# Mutating an antibody Fv against a DUF2849 protein

The surface covered by this antibody ran along a helix, where acidic side chains were interspersed with alanines, and over the preceding loop, which carried an arginine and a histidine. Nearby strands and the N-terminus completed the site. The target was a DUF2849 domain-containing protein from Hyphomicrobiales.

Target sequence: MVVKVLTANRLIDGQAVWLGADGSWQETIDGALVARHVEAVEALEDAGKVAAKANLVVDVNVIDVEEREEGLYPIRLRERIRLSGPTIVTFGDLPLEKPELKRAS

Starting Fv: VH: QITLKESGPTLVKPTQTLTLTCTFSGFSIDAVLVIVSWIRQPPGKALEWLASISSVDRKYYNPSLKSRLTVTKDTSKNQVVLTMTNMDPVDTATYYCARLRGLYPAYWGQGTLVTVSS VL: DIQMTQSPSSLSTSVGDRVTITCRASQDISKYLAWYQQKPGKAPKLLIYLADKLESGVASRFSGSGSGTDFTFTISSLQPEDVATYFCQQYYFLPSTFGQGTKLEIK

Predicted starting complex, target first:
């Protein structure tokens, strides 16, 4: 089933966060407040407006997720990538060579 | 520490308008994801949700009572006010205000009993 | 409106006993159910949310289970301070609705 959660990036460190039921920002999607009906989605949208005005978060979005056995699964790939935390970790996933990498095959 | 307290008349005559005030501390109604609700409990019966108001002044009413209810807020006084018109003896109940966590009431006032009697 | 049917309406049992209270929703509410304790003359206190998640600061003898329409609240070993009325609330549909409660007493 597709439901909605509120996500953003914390301004101070760029950490992906999800709004929890107590109004706190969680660093995992597992703690997110899930909205399944119009009034709940409105609550998420309103919270996003307040948080953006307070300059605590940026890129505030209400996103679609599926409820699965293993947890909440964002529909869009961009949002699934954000589940792995901030992008300031090591660049082990990028070529360590110069930008002019040769194609091998 | 989050606290809420209801105040207003304890006795109301049929047809009169009830006005109840919820005074709270430990949070601002303008904060992220703050919703304050009014909930009542007739003696020996189930709790019944009446109305809610959000940080952006969005208001929700129980459809069965919508024509009789008004909820407003005053951020500077840390207050939410419920008005209920045309009171009837069946409206005798303990009236609570509560702050929701997400969409369920997690922090409750002590309640105030309102009796509707001639 | 979603009806919440709670049973039993009252229960009298001994300190140390396991207590089980049930709540049935008239429609599928997934896991969007909370349990409250209300002592005489006091406001309700949240114990369980999302059917099975323990509220912070609540004793571990309290638990909840269920999904869909059938939900169970359990006190694993009844203590004297647990004398209260317990009730469920669904928060999946508007208007949010409550069970009528179970009055728990000690023999």
């Amino acid at each position: 089933m597709v439901v909605k959660v509120l996500t953003a990036n914390r301004l101070i460190d760029g950490q992906a966060v999800w709004l929890g039921a107590d109004g706190s920002w969680q660093e995992t999607i597992d703690g997110a407040l899930v909205a399944r009906h119009v009034e709940a989605v409105e609550a998420l949208e309103d919270a996003g407006k307040v948080a953006a005005k307070a300059n605590l978060v940026v890129d505030v979005n209400v996103i679609d997720v599926e409820e699965r056995e293993e947890g909440l699964y964002p529909i869009r790939l961009r949002e699934r990538i954000r589940l792995s935390g901030p992008t300031i970790v090591t660049f082990g996933d990028l070529p360590l060579e110069k930008p002019e990498l040769k194609r091998a095959s | 520490q989050i606290t809420l307290k209801e105040s207003g008349p304890t006795l109301v005559k049929p047809t009169q308008t009830l006005t109840l005030t919820c005074t709270f501390s430990g949070f601002s109604i303008d904060a992220v994801l703050v919703i304050v609700s009014w909930i009542r409990q007739p003696p020996g019966k189930a709790l019944e949700w009446l109305a809610s108001i959000s940080s952006v002044d969005r208001k929700y009413y129980n459809p069965s009572l919508k024509s009789r209810l008004t909820v407003t807020k005053d951020t500077s006084k840390n207050q939410v006010v419920l008005t209920m018109t045309n009171m009837d003896p069946v409206d005798t109940a303990t009236y609570y205000c509560a702050r929701l966590r997400g969409l369920y009431p997690a922090y409750w006032g002590q309640g105030t009993l309102v009796t509707v009697s001639s | 409106d979603i009806q919440m049917t709670q049973s039993p309406s009252s229960l009298s049992t001994s300190v140390g006993d396991r207590v089980t209270i049930t709540c049935r929703a008239s429609q599928d509410i997934s896991k969007y159910l909370a349990w409250y304790q209300q002592k005489p003359g006091k406001a309700p206190k949240l114990l369980i949310y999302l059917a099975d998640k323990l509220e912070s600061g609540v004793a571990s003898r309290f638990s909840g289970s269920g999904s869909g329409t059938d939900f169970t609240f359990t006190i694993s070993s009844l203590q004297p301070e647990d004398v209260a009325t317990y009730f469920c609330q669904q928060y999946y549909f508007l208007p949010s609705t409550f069970g009528q409660g179970t009055k728990l007493e000690i023999k």

Every structure and binding outcome here came from prediction, and nothing was measured. At each step, a script mutated the best design so far, called the parent. Antibody residues are marked heavy or light and numbered sequentially along each chain.

## Step 1: heavy R101F

Heavy R101F was predicted to be strongly deleterious. The CDR-H3 arginine had rested against target D22, and the variant could not be placed reliably on the target. Losing a positive charge beside that acid may have been the cause. The start remained the parent.

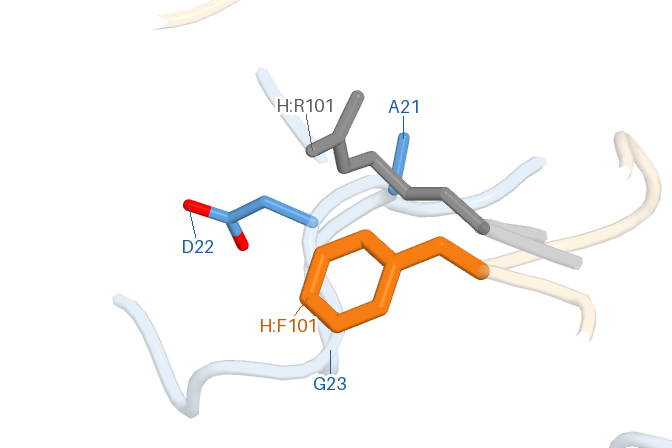
Heavy R101F near target A21, D22 and G23, with the old side chain in gray, the new one in orange and target residues in blue. These views use one predicted model apiece and draw its polar contacts as dashes; the text counts only contacts that most of the models share.

## Step 2: heavy S55Y + Y60K

Heavy S55Y + Y60K ranked lower and was dropped. In CDR-H2, the serine had grazed target V50, while the tyrosine lay against target E39 and hydrogen-bonded to E42. With no dependable model of the new complex, neither mutation could be singled out.

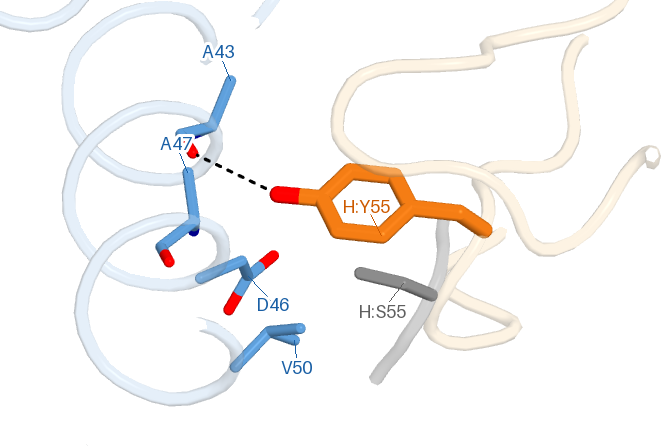
Heavy S55Y with target A43, D46, A47 and V50.

## Step 3: heavy Y60N

For heavy Y60N, the predicted effect was strongly negative, and the parent stayed. The variant's binding geometry was uncertain, but asparagine was probably too short to replace a ring that covered target E39 and held a hydroxyl out to E42.

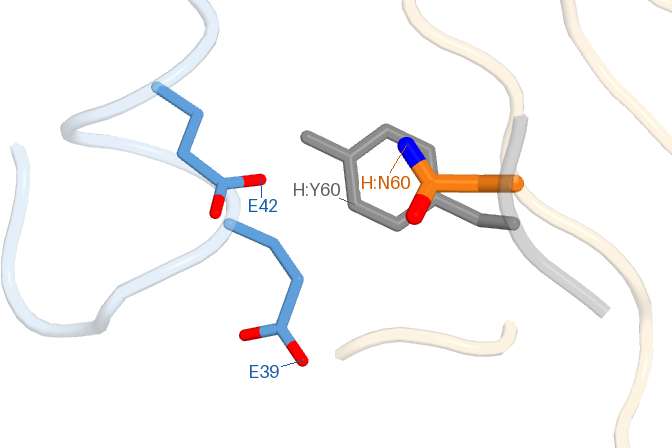
Heavy Y60N beside target E39 and E42.

## Step 4: heavy S55F + light Y91N

With heavy S55F + light Y91N, the modelled interface improved, and both mutations entered the parent. The phenylalanine settled against target D46 and A47, whereas light position 91 only brushed target H37 before and after. Heavy V32 lost contact with target V50 and A51, and heavy R58 lost its salt bridge to target E42. New packing along the helix plausibly outweighed those losses, though neither mutation was tested alone.

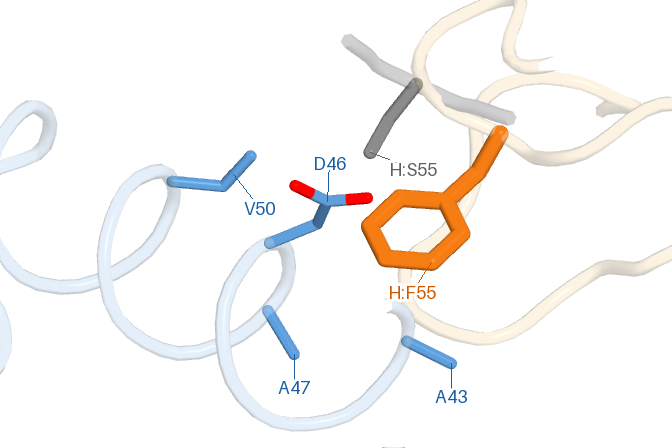
Heavy S55F with target A43, D46, A47 and V50.

## Step 5: heavy L103F

Heavy L103F was computed to be highly favorable and was carried forward. The CDR-H3 leucine had touched target L33 and A40; phenylalanine kept both and also reached A35 and A43. The broader ring appeared to fill this nonpolar patch between loop and helix more completely.

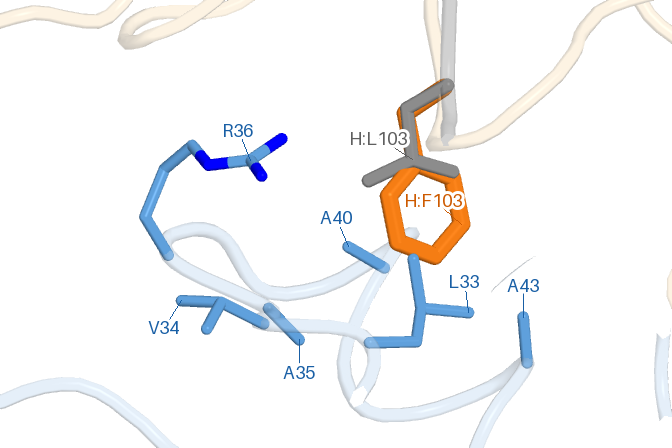
Heavy L103F among target L33, A35, A40 and A43.

## Step 6: heavy R58V

Heavy R58V ranked far lower and was discarded. Arginine had stretched across target E42 and D46, forming a salt bridge with the latter, and valine hardly reached either. That pairing seemed worth more than relief from the nearby like charge of target K49.

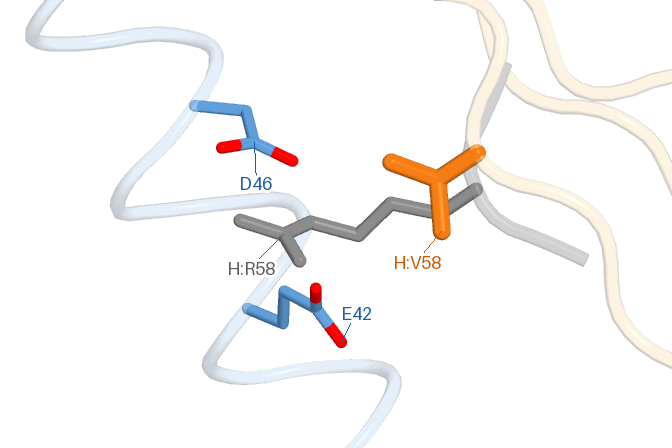
Heavy R58V beside target E42 and D46.

## Step 7: heavy R58G + Y60K

The modelled interface deteriorated sharply with heavy R58G + Y60K, leaving the parent in place. Glycine gave up the arginine's contacts, while lysine traded the tyrosine's packing and hydrogen bond for a salt bridge to target E42. Light-chain contacts around target R36 and H37 also shifted. The new charge pair apparently could not cover the losses.

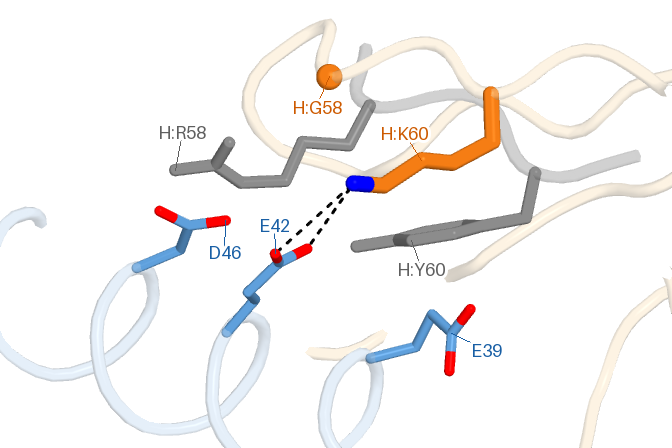
Heavy R58G + Y60K with target E39, E42 and D46.

## Step 8: heavy R58T + light Y92W

Heavy R58T + light Y92W was computed to be unfavorable, and neither was kept. Tryptophan retained the tyrosine's contacts with target M1 and R36 and added V3, but threonine only skimmed target E42 and D46. The missing salt bridge was again a likely cost.

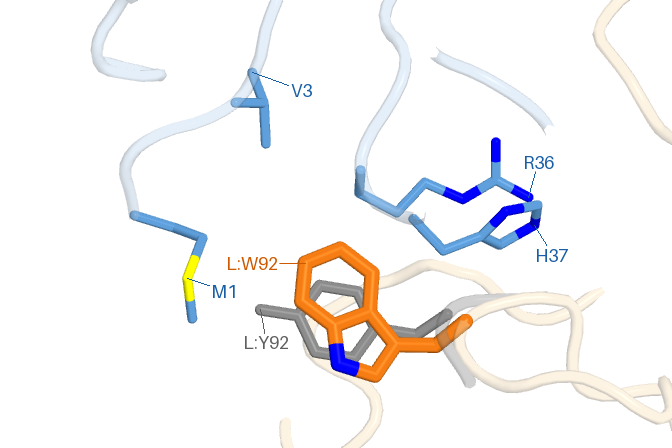
Light Y92W with target M1, V3, R36 and H37.

## Step 9: heavy V56K + F103M

Heavy V56K + F103M was predicted to be neutral, so the parent stood. Lysine touched target D46 as valine had. Methionine kept target A40 and gained E39, but left L33, A35 and A43. Heavy I35 and S52 engaged target E39 as light L94 released it, and heavy R58 regained its salt bridge to target E42. These gains may have offset the reduced nonpolar packing.

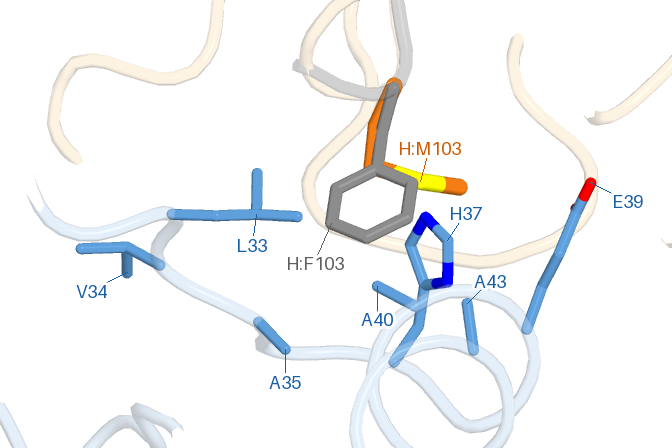
Heavy F103M among target L33, A35, E39, A40 and A43.

## Step 10: heavy V56W

The predicted effect of heavy V56W was strongly negative, and it was rejected. Valine had contacted only target D46; tryptophan also reached K49, V50 and K53, and polar contacts appeared elsewhere. The contacts did not explain this result.

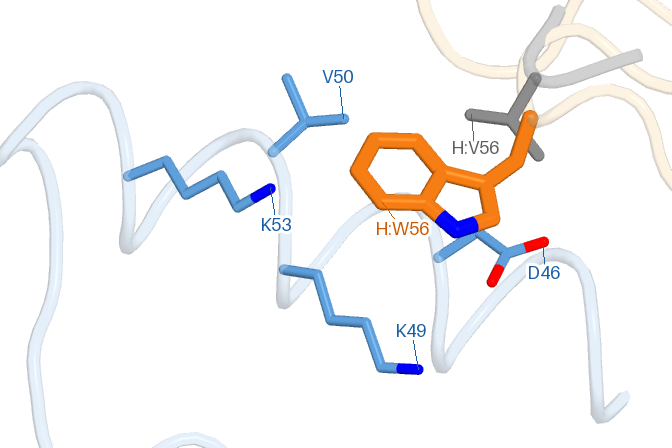
Heavy V56W with target D46, K49, V50 and K53.

## Step 11: heavy F55W + F103Y

Heavy F55W + F103Y ranked far lower, so both phenylalanines stayed. They had covered target D46 and A47 and the patch around target A40, but the variant gave no trustworthy complex. Extra bulk at heavy 55 or a buried hydroxyl at heavy 103 could have been responsible.

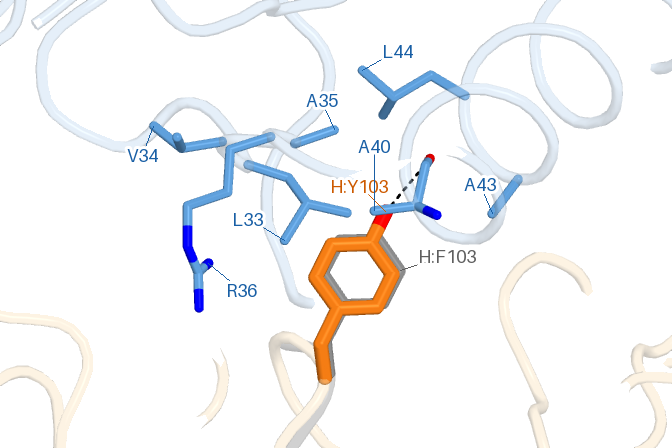
Heavy F103Y among target L33, A35, A40, A43 and L44.

## Step 12: light F93E + L94M

Light F93E + L94M was predicted to be beneficial and joined the parent. In CDR-L3, the phenylalanine had made no consistent contact, and glutamate just reached target H37. Methionine lay against target H37 and E39, as leucine had. New hydrogen bonds linked light N91 to target H37 and light Y92 to target R36, suggesting that the pair helped indirectly by settling the loop.

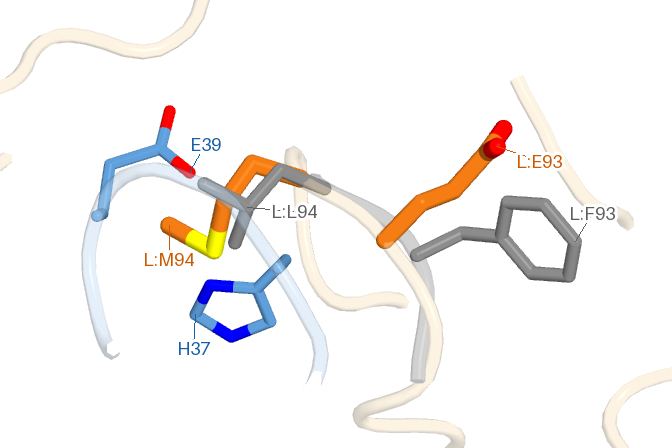
Light F93E + L94M beside target H37 and E39.

## Step 13: heavy R58N + F103Q

Heavy R58N + F103Q was computed to be highly unfavorable and was set aside. Asparagine offered target D46 a hydrogen bond instead of a salt bridge. Glutamine bonded to the backbone of target R36 but kept only A40 of the nonpolar patch, and light M94 lost target E39. Hydrogen bonds seemed a poor exchange for charge pairing and hydrophobic burial.

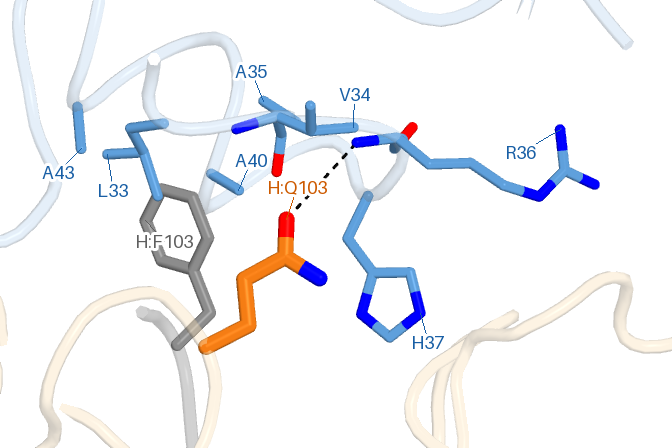
Heavy F103Q among target L33, A35, R36, A40 and A43.

## Step 14: heavy Y60R + light S30N

With heavy Y60R + light S30N, the modelled interface deteriorated, and the parent was retained. Arginine kept the tyrosine's contact with target E39 and formed a salt bridge to E42, while asparagine met target M1 more fully than serine had. However, heavy R58 lost its packing against target E42 and D46, and light N91 its hydrogen bond to target H37. The neighboring arginines may have interfered with each other.

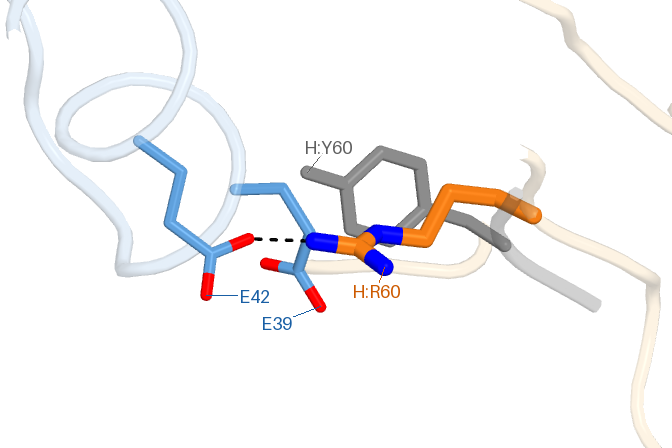
Heavy Y60R beside target E39 and E42.

## Step 15: light Y32L + E93D

Light Y32L + E93D ranked about level with the parent and was not adopted. Leucine kept target R36 but lost the tyrosine's contact with M1 and hydrogen bond to E67, while aspartate fell away from target H37. Light L50 gained target R36, and heavy R58 and F103 shed some packing. The lost contacts appeared dispensable or compensated.

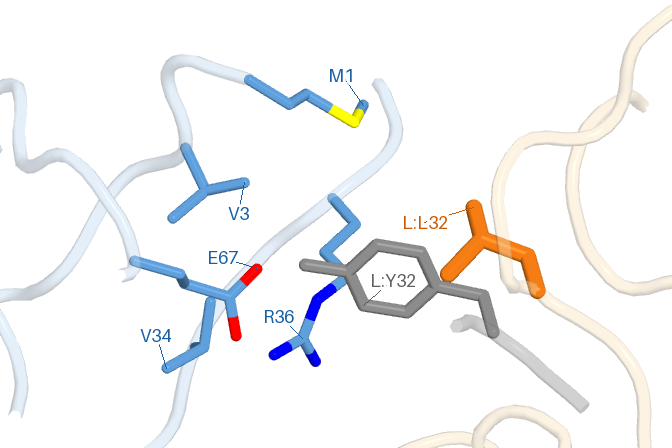
Light Y32L with target M1, R36 and E67.

## Step 16: light S30A

The predicted effect of light S30A was neutral, leaving the parent unchanged. Alanine sat against target M1, which serine had only grazed, and the hydrogen bond between light Y92 and target R36 became a backbone one. Closer contact at this edge seemed to matter little.

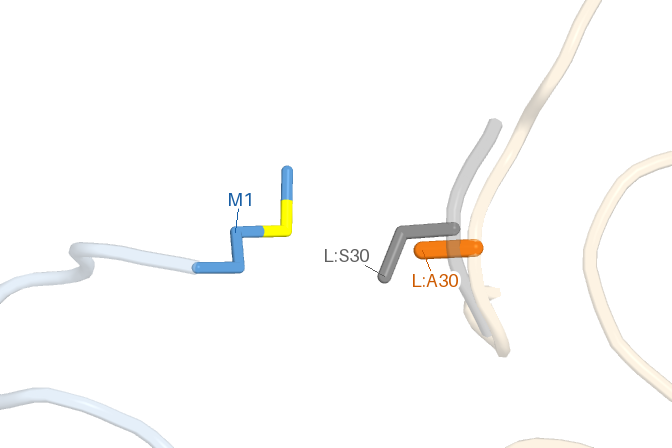
Light S30A beside target M1.

## Heavy S55F + L103F with light Y91N + F93E + L94M

The best design combined the mutations from steps 4, 5 and 12. It ranked far higher than the start, and its interface was predicted with confidence.

Final Fv: VH: QITLKESGPTLVKPTQTLTLTCTFSGFSIDAVLVIVSWIRQPPGKALEWLASISFVDRKYYNPSLKSRLTVTKDTSKNQVVLTMTNMDPVDTATYYCARLRGFYPAYWGQGTLVTVSS VL: DIQMTQSPSSLSTSVGDRVTITCRASQDISKYLAWYQQKPGKAPKLLIYLADKLESGVASRFSGSGSGTDFTFTISSLQPEDVATYFCQQNYEMPSTFGQGTKLEIK

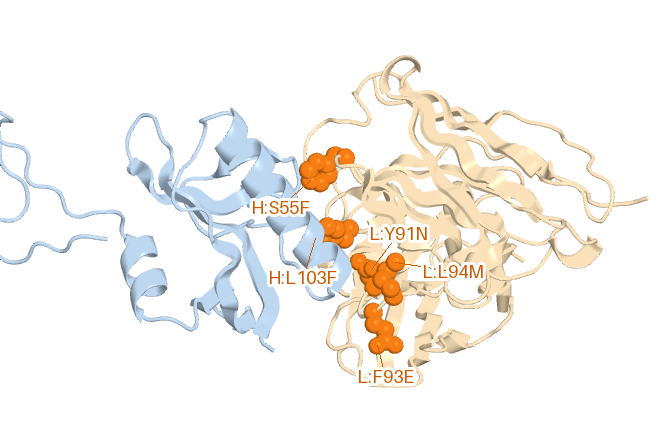
The final complex, with the target in pale blue, the binder in pale orange and side chains that differ from the start as orange spheres.

## What this target wanted from a binder

The predictions favored hydrophobic packing along the helix. The clearest case was phenylalanine at heavy 103, against target L33, A35, A40 and A43, although methionine was tolerated alongside heavy V56K. Heavy L33 and F55 extended the coverage to target A47.

Opposite the target acids E39, E42 and D46, the models preferred arginine at heavy 58 and tyrosine at heavy 60: every variant replacing either ranked lower. At target R36 and H37, they favored hydrogen-bonding side chains at light 91 and 92, with light E93 and M94 alongside. Light 30 and 32 were more forgiving.

The changes to avoid, by these predictions, were shortening heavy R58, exchanging heavy Y60 even for a salt-bridging residue, and placing phenylalanine at heavy 101 or tryptophan at heavy 56. Polar groups at heavy 103 also fared badly, though they were tested only in pairs.